# Designing a nanobody against FAD assembly factor SdhE

The target is SdhE from Neisseriales: MSELIDPIEKKRVRWRSRRGLLELDLVLTRFLAERYDQLTPDEFAAYVRILDLPDTEFLELVNGKVETDDVTLAPIVAMLRSV

Starting nanobody, numbered sequentially along its chain: QVQLVETGGGLVQPGGSLRLSCTASGFSFSFYNMNWVRQAPGKGLEWLSSISYNGGTTTYADSVKGRFTISRDNAKNTLYLQMNSLQPDDTAVYFCARPKRIGGSGELAYWGQGTQVTVSS

Here is the predicted structure of the unmutated complex.
């Protein structure tokens, strides 16, 4: 499980996952329910980095309008697209 | 709107130095690898250098390796090119350019207007 990830940090990141853009929030709600608690430390760090994107850019990445070749982000992007 | 604006060009004597800047706006600069490209009068585009999104990896064309240094400041959304030991063959318009894809290389989709560098006695 994710014992290597600080529980306080996991709570803060859950809070940051509420964006206020309906289509994006639906995806993030499913991701938090289905995949979030099973992230490795590296995957968690990638997710924290993606949360720094503004909502419009974030949604474009999730819905496939923008692609990534970044090997550290690609697994998280794939997870977000599959939920 | 993606915008890239180059500054710092000018006239310099052979052997001189210039530092170019490229200010980025309209996109998340720290997510993209960035590039410098130049075009000499009457010639095609020549790729010069790339830098990864976090600055950790740099690459250079053989024609400028050892003389030019690419860097970035993500807090200022700015890309730099330090050019030393300039020669008349370095005379060109210099562009910064961004790939289409996050973390991508190769296919440069967004370009600045360019800044003129002239190396002449």

Every structure, gain, loss and neutral result described here is computed rather than measured.

## CDR1 and CDR3 across the binding site

Q: Trial 1 makes F31->K in the binder's CDR1, where the phenylalanine rests against target R49, I50, L53 and L73. Does this improve binding, or is it a liability?

A: It is a severe predicted liability, so the starting design remains the reference, meaning the best design so far. The variant cannot be placed reliably on the target. Lysine probably suits this patch poorly, bringing positive charge among hydrophobic side chains and close to an arginine.

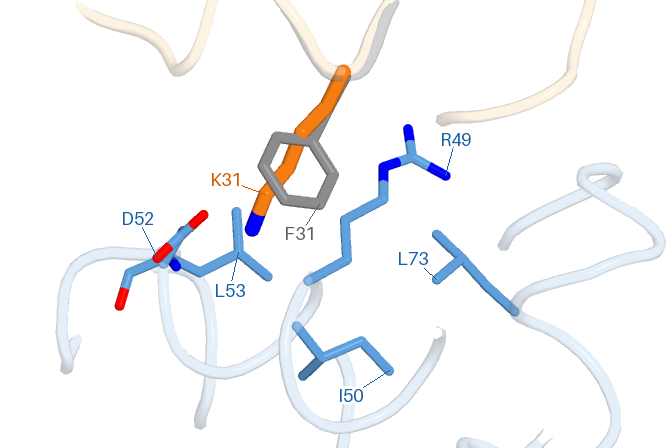
F31->K laid onto the reference pose, with the old side chain gray, the new one orange, and target R49, I50, D52, L53 and L73 blue. The close-ups each come from a single predicted structure, whose polar contacts are dashed; some don't hold up in repeat predictions, and the text doesn't count them.

Q: Trial 2 makes E107->G in CDR3, replacing a glutamate with no steady target contact. Would you say the variant binds more tightly or more loosely than the reference?

A: Far more loosely, by prediction, and without a dependable binding pose. Direct contacts do not explain this. The glutamate may support the loop's shape, or glycine may make it too flexible.

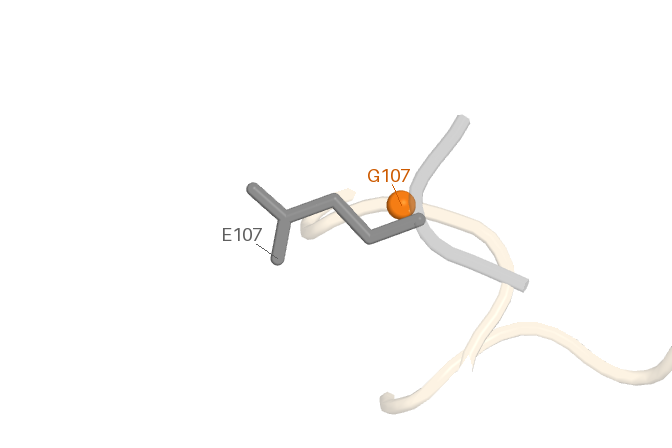
E107->G, with no target residue near enough to be drawn.

Q: Trial 3 pairs F31->Y with R101->K. Binder F31 covers target R49, I50, L53 and L73, while binder R101 lies against target E67 and D69, forming a salt bridge with the latter. Does the variant bind more tightly than the reference?

A: No; predicted binding is weaker, and the pose is uncertain. A hydroxyl may be unwelcome in the hydrophobic patch, or lysine may fit less well than arginine. The effects cannot be separated.

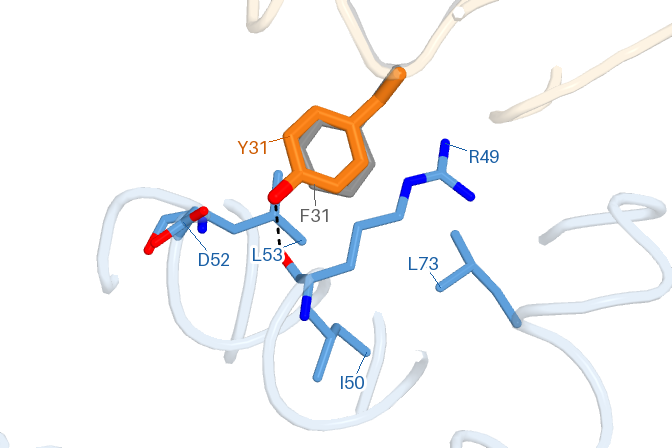
F31->Y beside target R49, I50, D52, L53 and L73.

Q: Trial 4 combines F27->Y and S28->D in CDR1. Binder F27 only grazes target E57, whereas S28 hydrogen-bonds to it through both backbone and side chain. Is the pair an improvement or a liability?

A: It is a major liability for modelled binding, and no convincing complex emerges. Repulsion between the new aspartate and target E57 is plausible, though the tyrosine could also contribute.

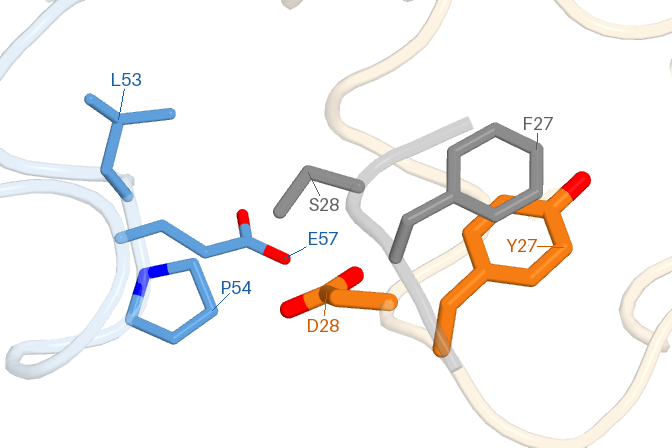
S28->D and F27->Y near target L53, P54 and E57.

Q: Trial 5 makes G103->H in CDR3, where the glycine lightly brushes target D69 and D70. Is binding tighter or looser than with the reference?

A: It is predicted to be much looser, with no trustworthy placement. There may be little room for a side chain beside this target loop, or CDR3 may need a backbone shape that glycine adopts easily.

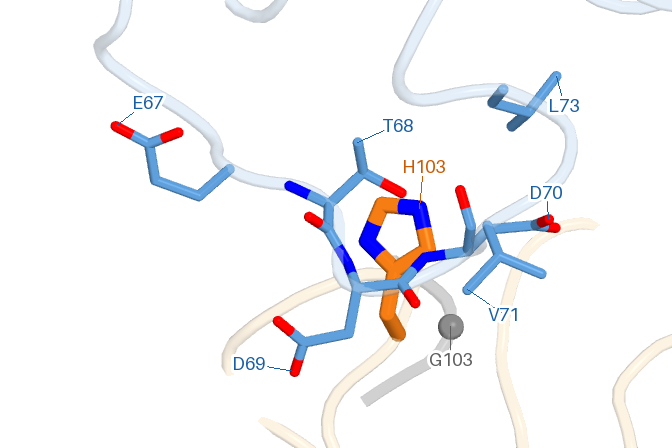
G103->H laid onto the reference pose, with target E67, T68, D69, D70, V71 and L73.

Q: Trial 6 makes I102->T. Binder I102 nestles against target L61, V66 and T68, and backbone hydrogen bonds link it to target E67, T68 and D69. Does the variant bind more tightly?

A: No; computed binding is weaker, and its contacts cannot be assigned with confidence. Threonine keeps isoleucine's branching but is smaller and more polar, so it probably covers this hydrophobic surface less well.

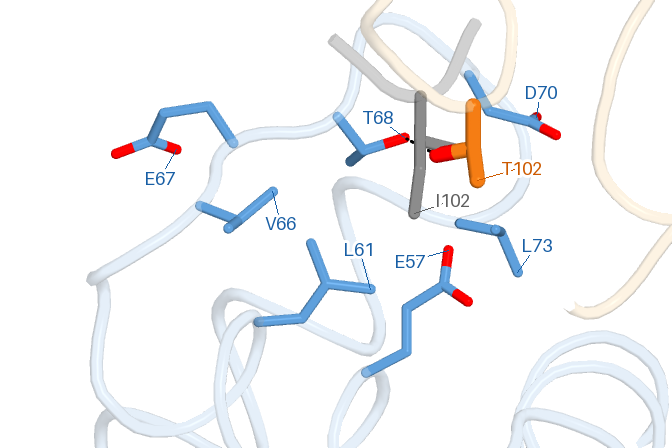
I102->T among target E57, L61, V66, E67, T68, D70 and L73.

Q: Trial 7 makes F31->E, replacing the ring that meets target R49, I50, L53 and L73. Does this help or harm binding?

A: It greatly harms predicted binding and leaves no reliable pose. Any attraction to target R49 apparently cannot repay the lost hydrophobic contact. With both lysine and glutamate disfavored, charge of either sign seems unsuitable here.

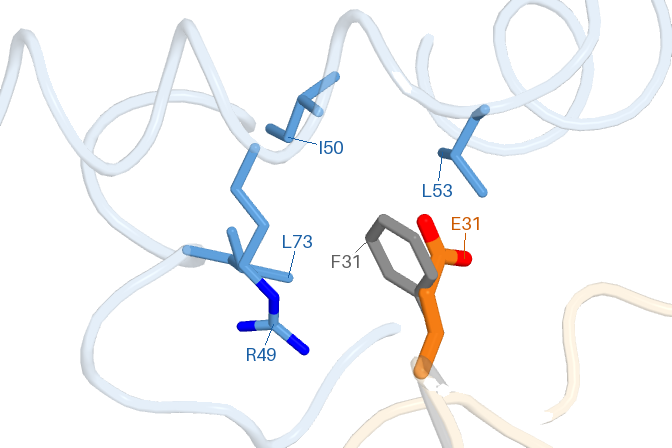
F31->E laid onto the reference pose, beside target R49, I50, L53 and L73.

## Around target R49, E57 and D69

Q: Trial 8 combines S30->D and S105->Y. Binder S30 makes only glancing contact with target R49, as S105 does with target D69. Would you expect tighter or looser binding than the reference, still the starting design?

A: Predicted binding is tighter, and both substitutions enter the new reference. Binder D30 still only grazes R49, and Y105 has no lasting target contact. The contacts do not explain the gain, and this trial cannot assign it to either substitution.

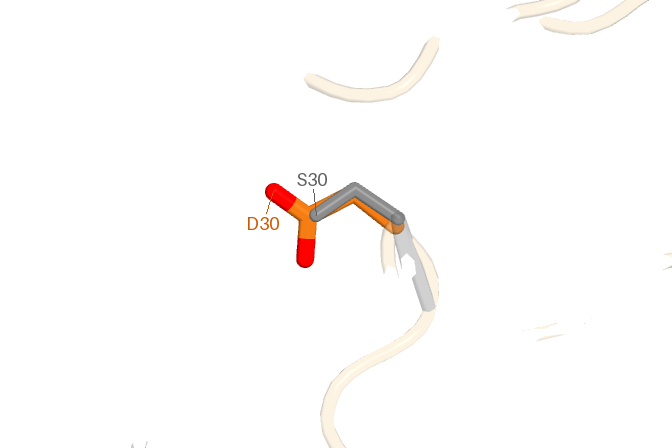
S30->D, with no target residue close enough to appear.

Q: Trial 9 makes Y53->D in CDR2 and G104->H in CDR3. Binder Y53 leans on target R49, and G104 just reaches target D69. Does the variant bind more tightly than the new reference?

A: No; modelled binding is far weaker, with no settled pose. Aspartate may be a poor replacement for a ring lying against arginine, despite its complementary charge. Histidine may also crowd or reshape CDR3, so either change could be responsible.

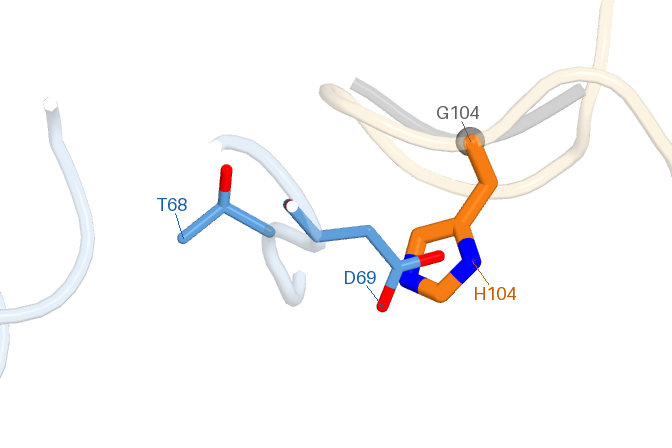
G104->H laid onto the reference pose, near target T68 and D69.

Q: Trial 10 combines S28->T and R101->S. Binder S28 hydrogen-bonds to target E57, while R101 contacts target E67 and forms a salt bridge with D69. Is the pair an improvement or a liability?

A: Neither; it is about neutral in the prediction and is not carried forward. Binder T28 keeps the bonds to E57 and adds contact with target L53. Binder S101 hydrogen-bonds to D69, replacing the arginine's packing and salt bridge. Either that bridge is dispensable or the two changes offset each other.

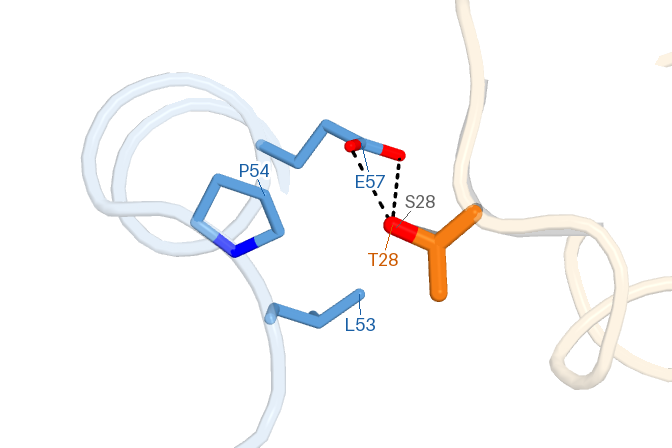
S28->T beside target L53, P54 and E57.

## The target loop from V66 to D70

Q: Trial 11 makes Y32->A in CDR1, where the tyrosine only skims target V66. Does the variant hold the target more tightly or more loosely?

A: Much more loosely, according to the prediction, and its placement is uncertain. So slight a contact hardly explains the loss. The ring may instead brace the binder's loops in their binding shape.

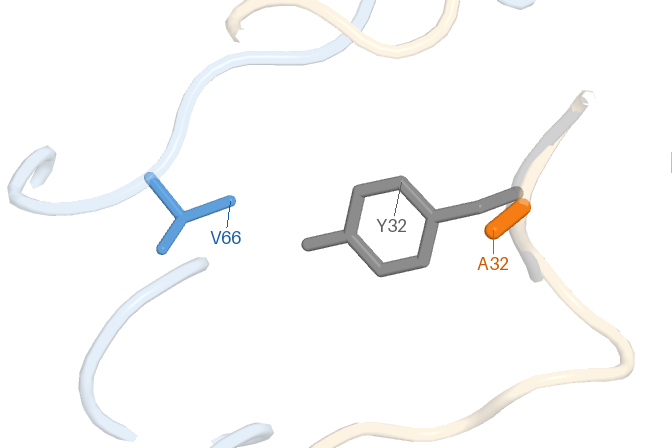
Y32->A laid onto the reference pose, near target V66.

Q: Trial 12 pairs S28->T with I102->L. Binder S28 bonds to target E57, and I102 fits against target L61, V66 and T68 while bonding along the loop. Does this variant bind more tightly than the reference?

A: No; binding is predicted to weaken. Binder T28 again keeps its E57 bonds and touches target L53, and binder F31 gains contact with target D52. Binder L102 retains the backbone hydrogen bonds and T68 contact but loses L61 and V66. Leucine's different branching is therefore a likely cause, although it is not tested alone.

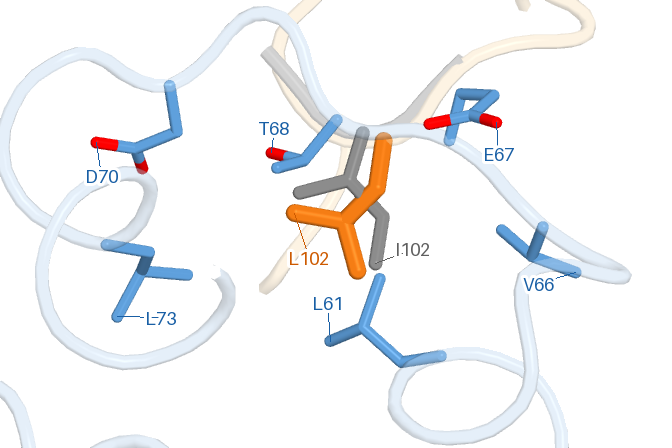
I102->L among target L61, V66, E67, T68, D70 and L73.

Q: Trial 13 makes G103->Q, at the binder glycine that brushes target D69 and D70. Does it improve binding, or is it a liability?

A: It is a large computed liability, with no credible pose. Flexible glutamine and ring-shaped histidine both fare badly here, which suggests that the position needs glycine's small size or backbone freedom.

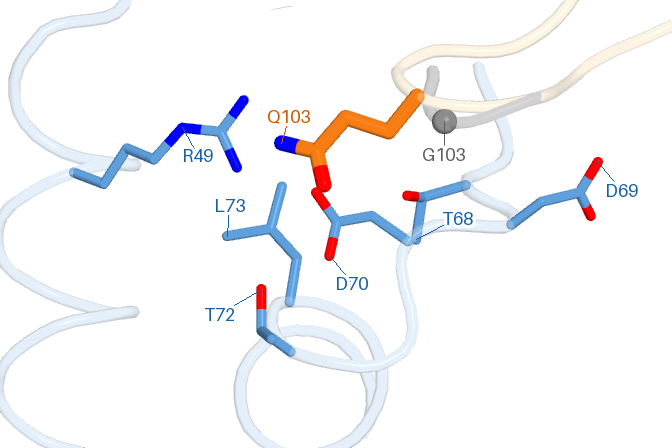
G103->Q laid onto the reference pose, with target R49, T68, D69, D70, T72 and L73.

Q: Trial 14 combines Y53->W and I102->Y. Binder Y53 rests on target R49, and I102 on target L61, V66 and T68. Would you say binding becomes tighter or looser?

A: Far looser in the prediction, and no well-defined complex results. Both side chains grow, and tyrosine may be too bulky for the space isoleucine occupies. The tryptophan's share of the loss is unknown.

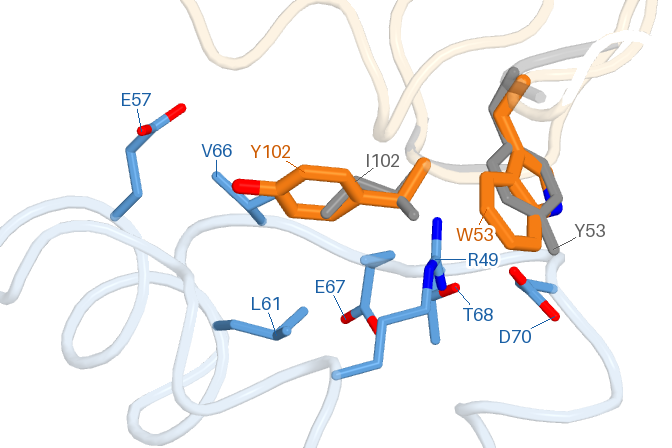
I102->Y and Y53->W with target R49, E57, L61, V66, E67, T68 and D70.

## The flanks of binder F31 and I102

Q: Trial 15 makes S28->G, at the serine whose backbone and side chain both hydrogen-bond to target E57. Does the variant bind more tightly than the reference?

A: Yes, it is predicted to, and it becomes the reference, carrying G28, D30 and Y105. The backbone bond to E57 survives. Binder Y32 now lies against E57 and hydrogen-bonds to it, while binder F31 adds contact with target D52. Removing the serine side chain may let CDR1 settle so that Y32 takes over its bonding role.

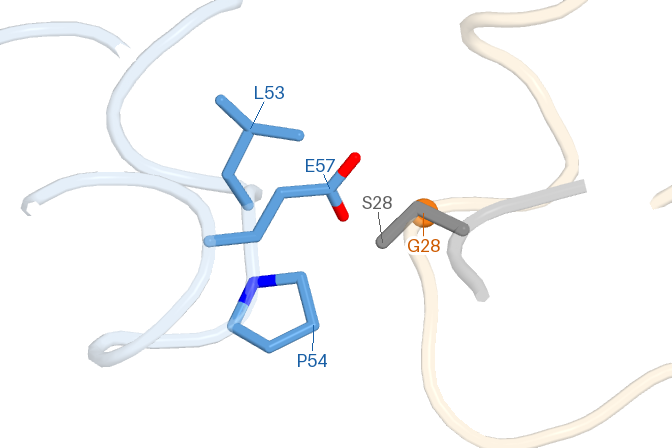
S28->G beside target L53, P54 and E57.

Q: Trial 16 makes G104->N, where the binder's glycine has only faint contact with target D69. Is this a benefit or a liability?

A: It is a serious predicted liability and is not kept. Binder N104 gains a hydrogen bond to D69, but binder R101 loses its packing against D69, and I102 loses target L61 and V66. The asparagine probably shifts CDR3, trading valuable packing for a polar contact.

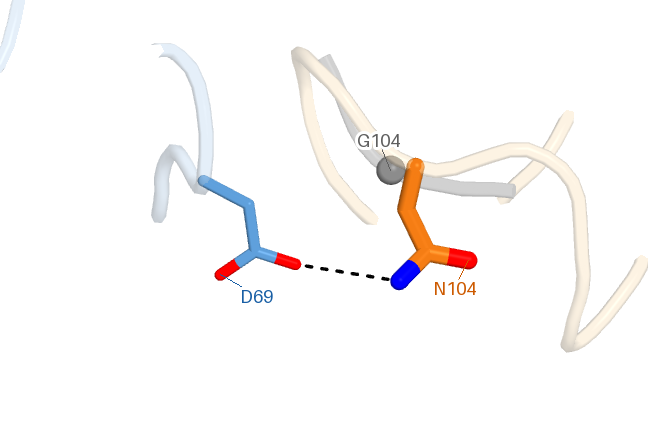
G104->N next to target D69.

Q: Trial 17 makes D30->S, restoring the starting serine where the binder's aspartate grazes target R49. Does the variant bind more tightly or more loosely than the reference?

A: More tightly, as modelled, and it becomes the reference. Binder S30 still only grazes R49, while binder I102 gains contact with target L53. The local contacts offer no explanation, though a subtle repositioning is possible. The result hints that S105->Y drove the gain in trial 8, but position 28 has changed in between.

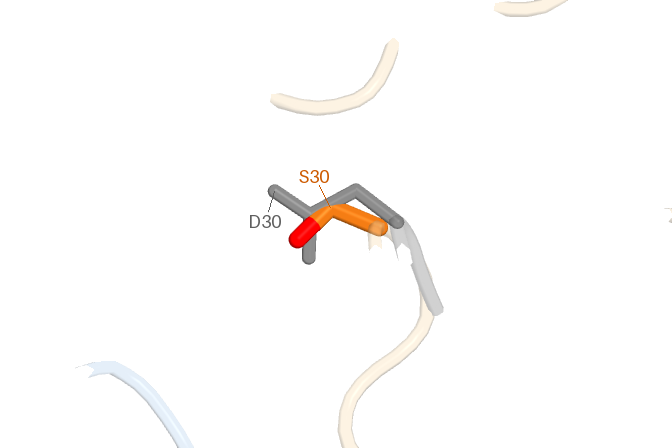
D30->S, with no target residue near enough to be shown.

## What SdhE wants from a binder

The best design overall comes from trial 17: QVQLVETGGGLVQPGGSLRLSCTASGFGFSFYNMNWVRQAPGKGLEWLSSISYNGGTTTYADSVKGRFTISRDNAKNTLYLQMNSLQPDDTAVYFCARPKRIGGYGELAYWGQGTQVTVSS

It differs from the start by S28->G and S105->Y, and is predicted to bind far better, with a confidently modelled interface.

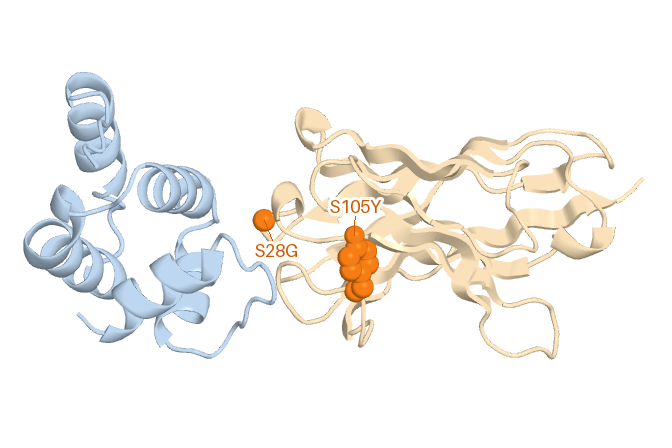
The whole final complex, with the target pale blue, the binder pale orange, and side chains that differ from the start as orange spheres.

The predictions favor two hydrophobic anchors on the binder. F31 covers the helical surface formed by target R49, I50, D52, L53 and L73. I102 fits against target L53, L61, V66 and T68, with backbone hydrogen bonds along the loop from E67 to D69. No variant replacing either anchor matches its reference.

Around these anchors, binder Y32 and the backbone of G28 hydrogen-bond to target E57, and binder Y53 lies against target R49. Binder R101 forms a salt bridge with target D69, although serine is tolerated there alongside S28->T. The predictions also favor keeping glycine at binder positions 103 and 104, glutamate at 107 and, less certainly, tyrosine at 105, despite their scant contact with the target.

They disfavor charge at binder position 31, a small polar residue at 102, loss of the ring at 32, and the larger side chains tried at 103 and 104. Aspartate at 28 or 53 is also suspect, though each is tested only in a pair. Overall, they favor preserving the fit of the hydrophobic anchors over adding a hydrogen bond at their expense.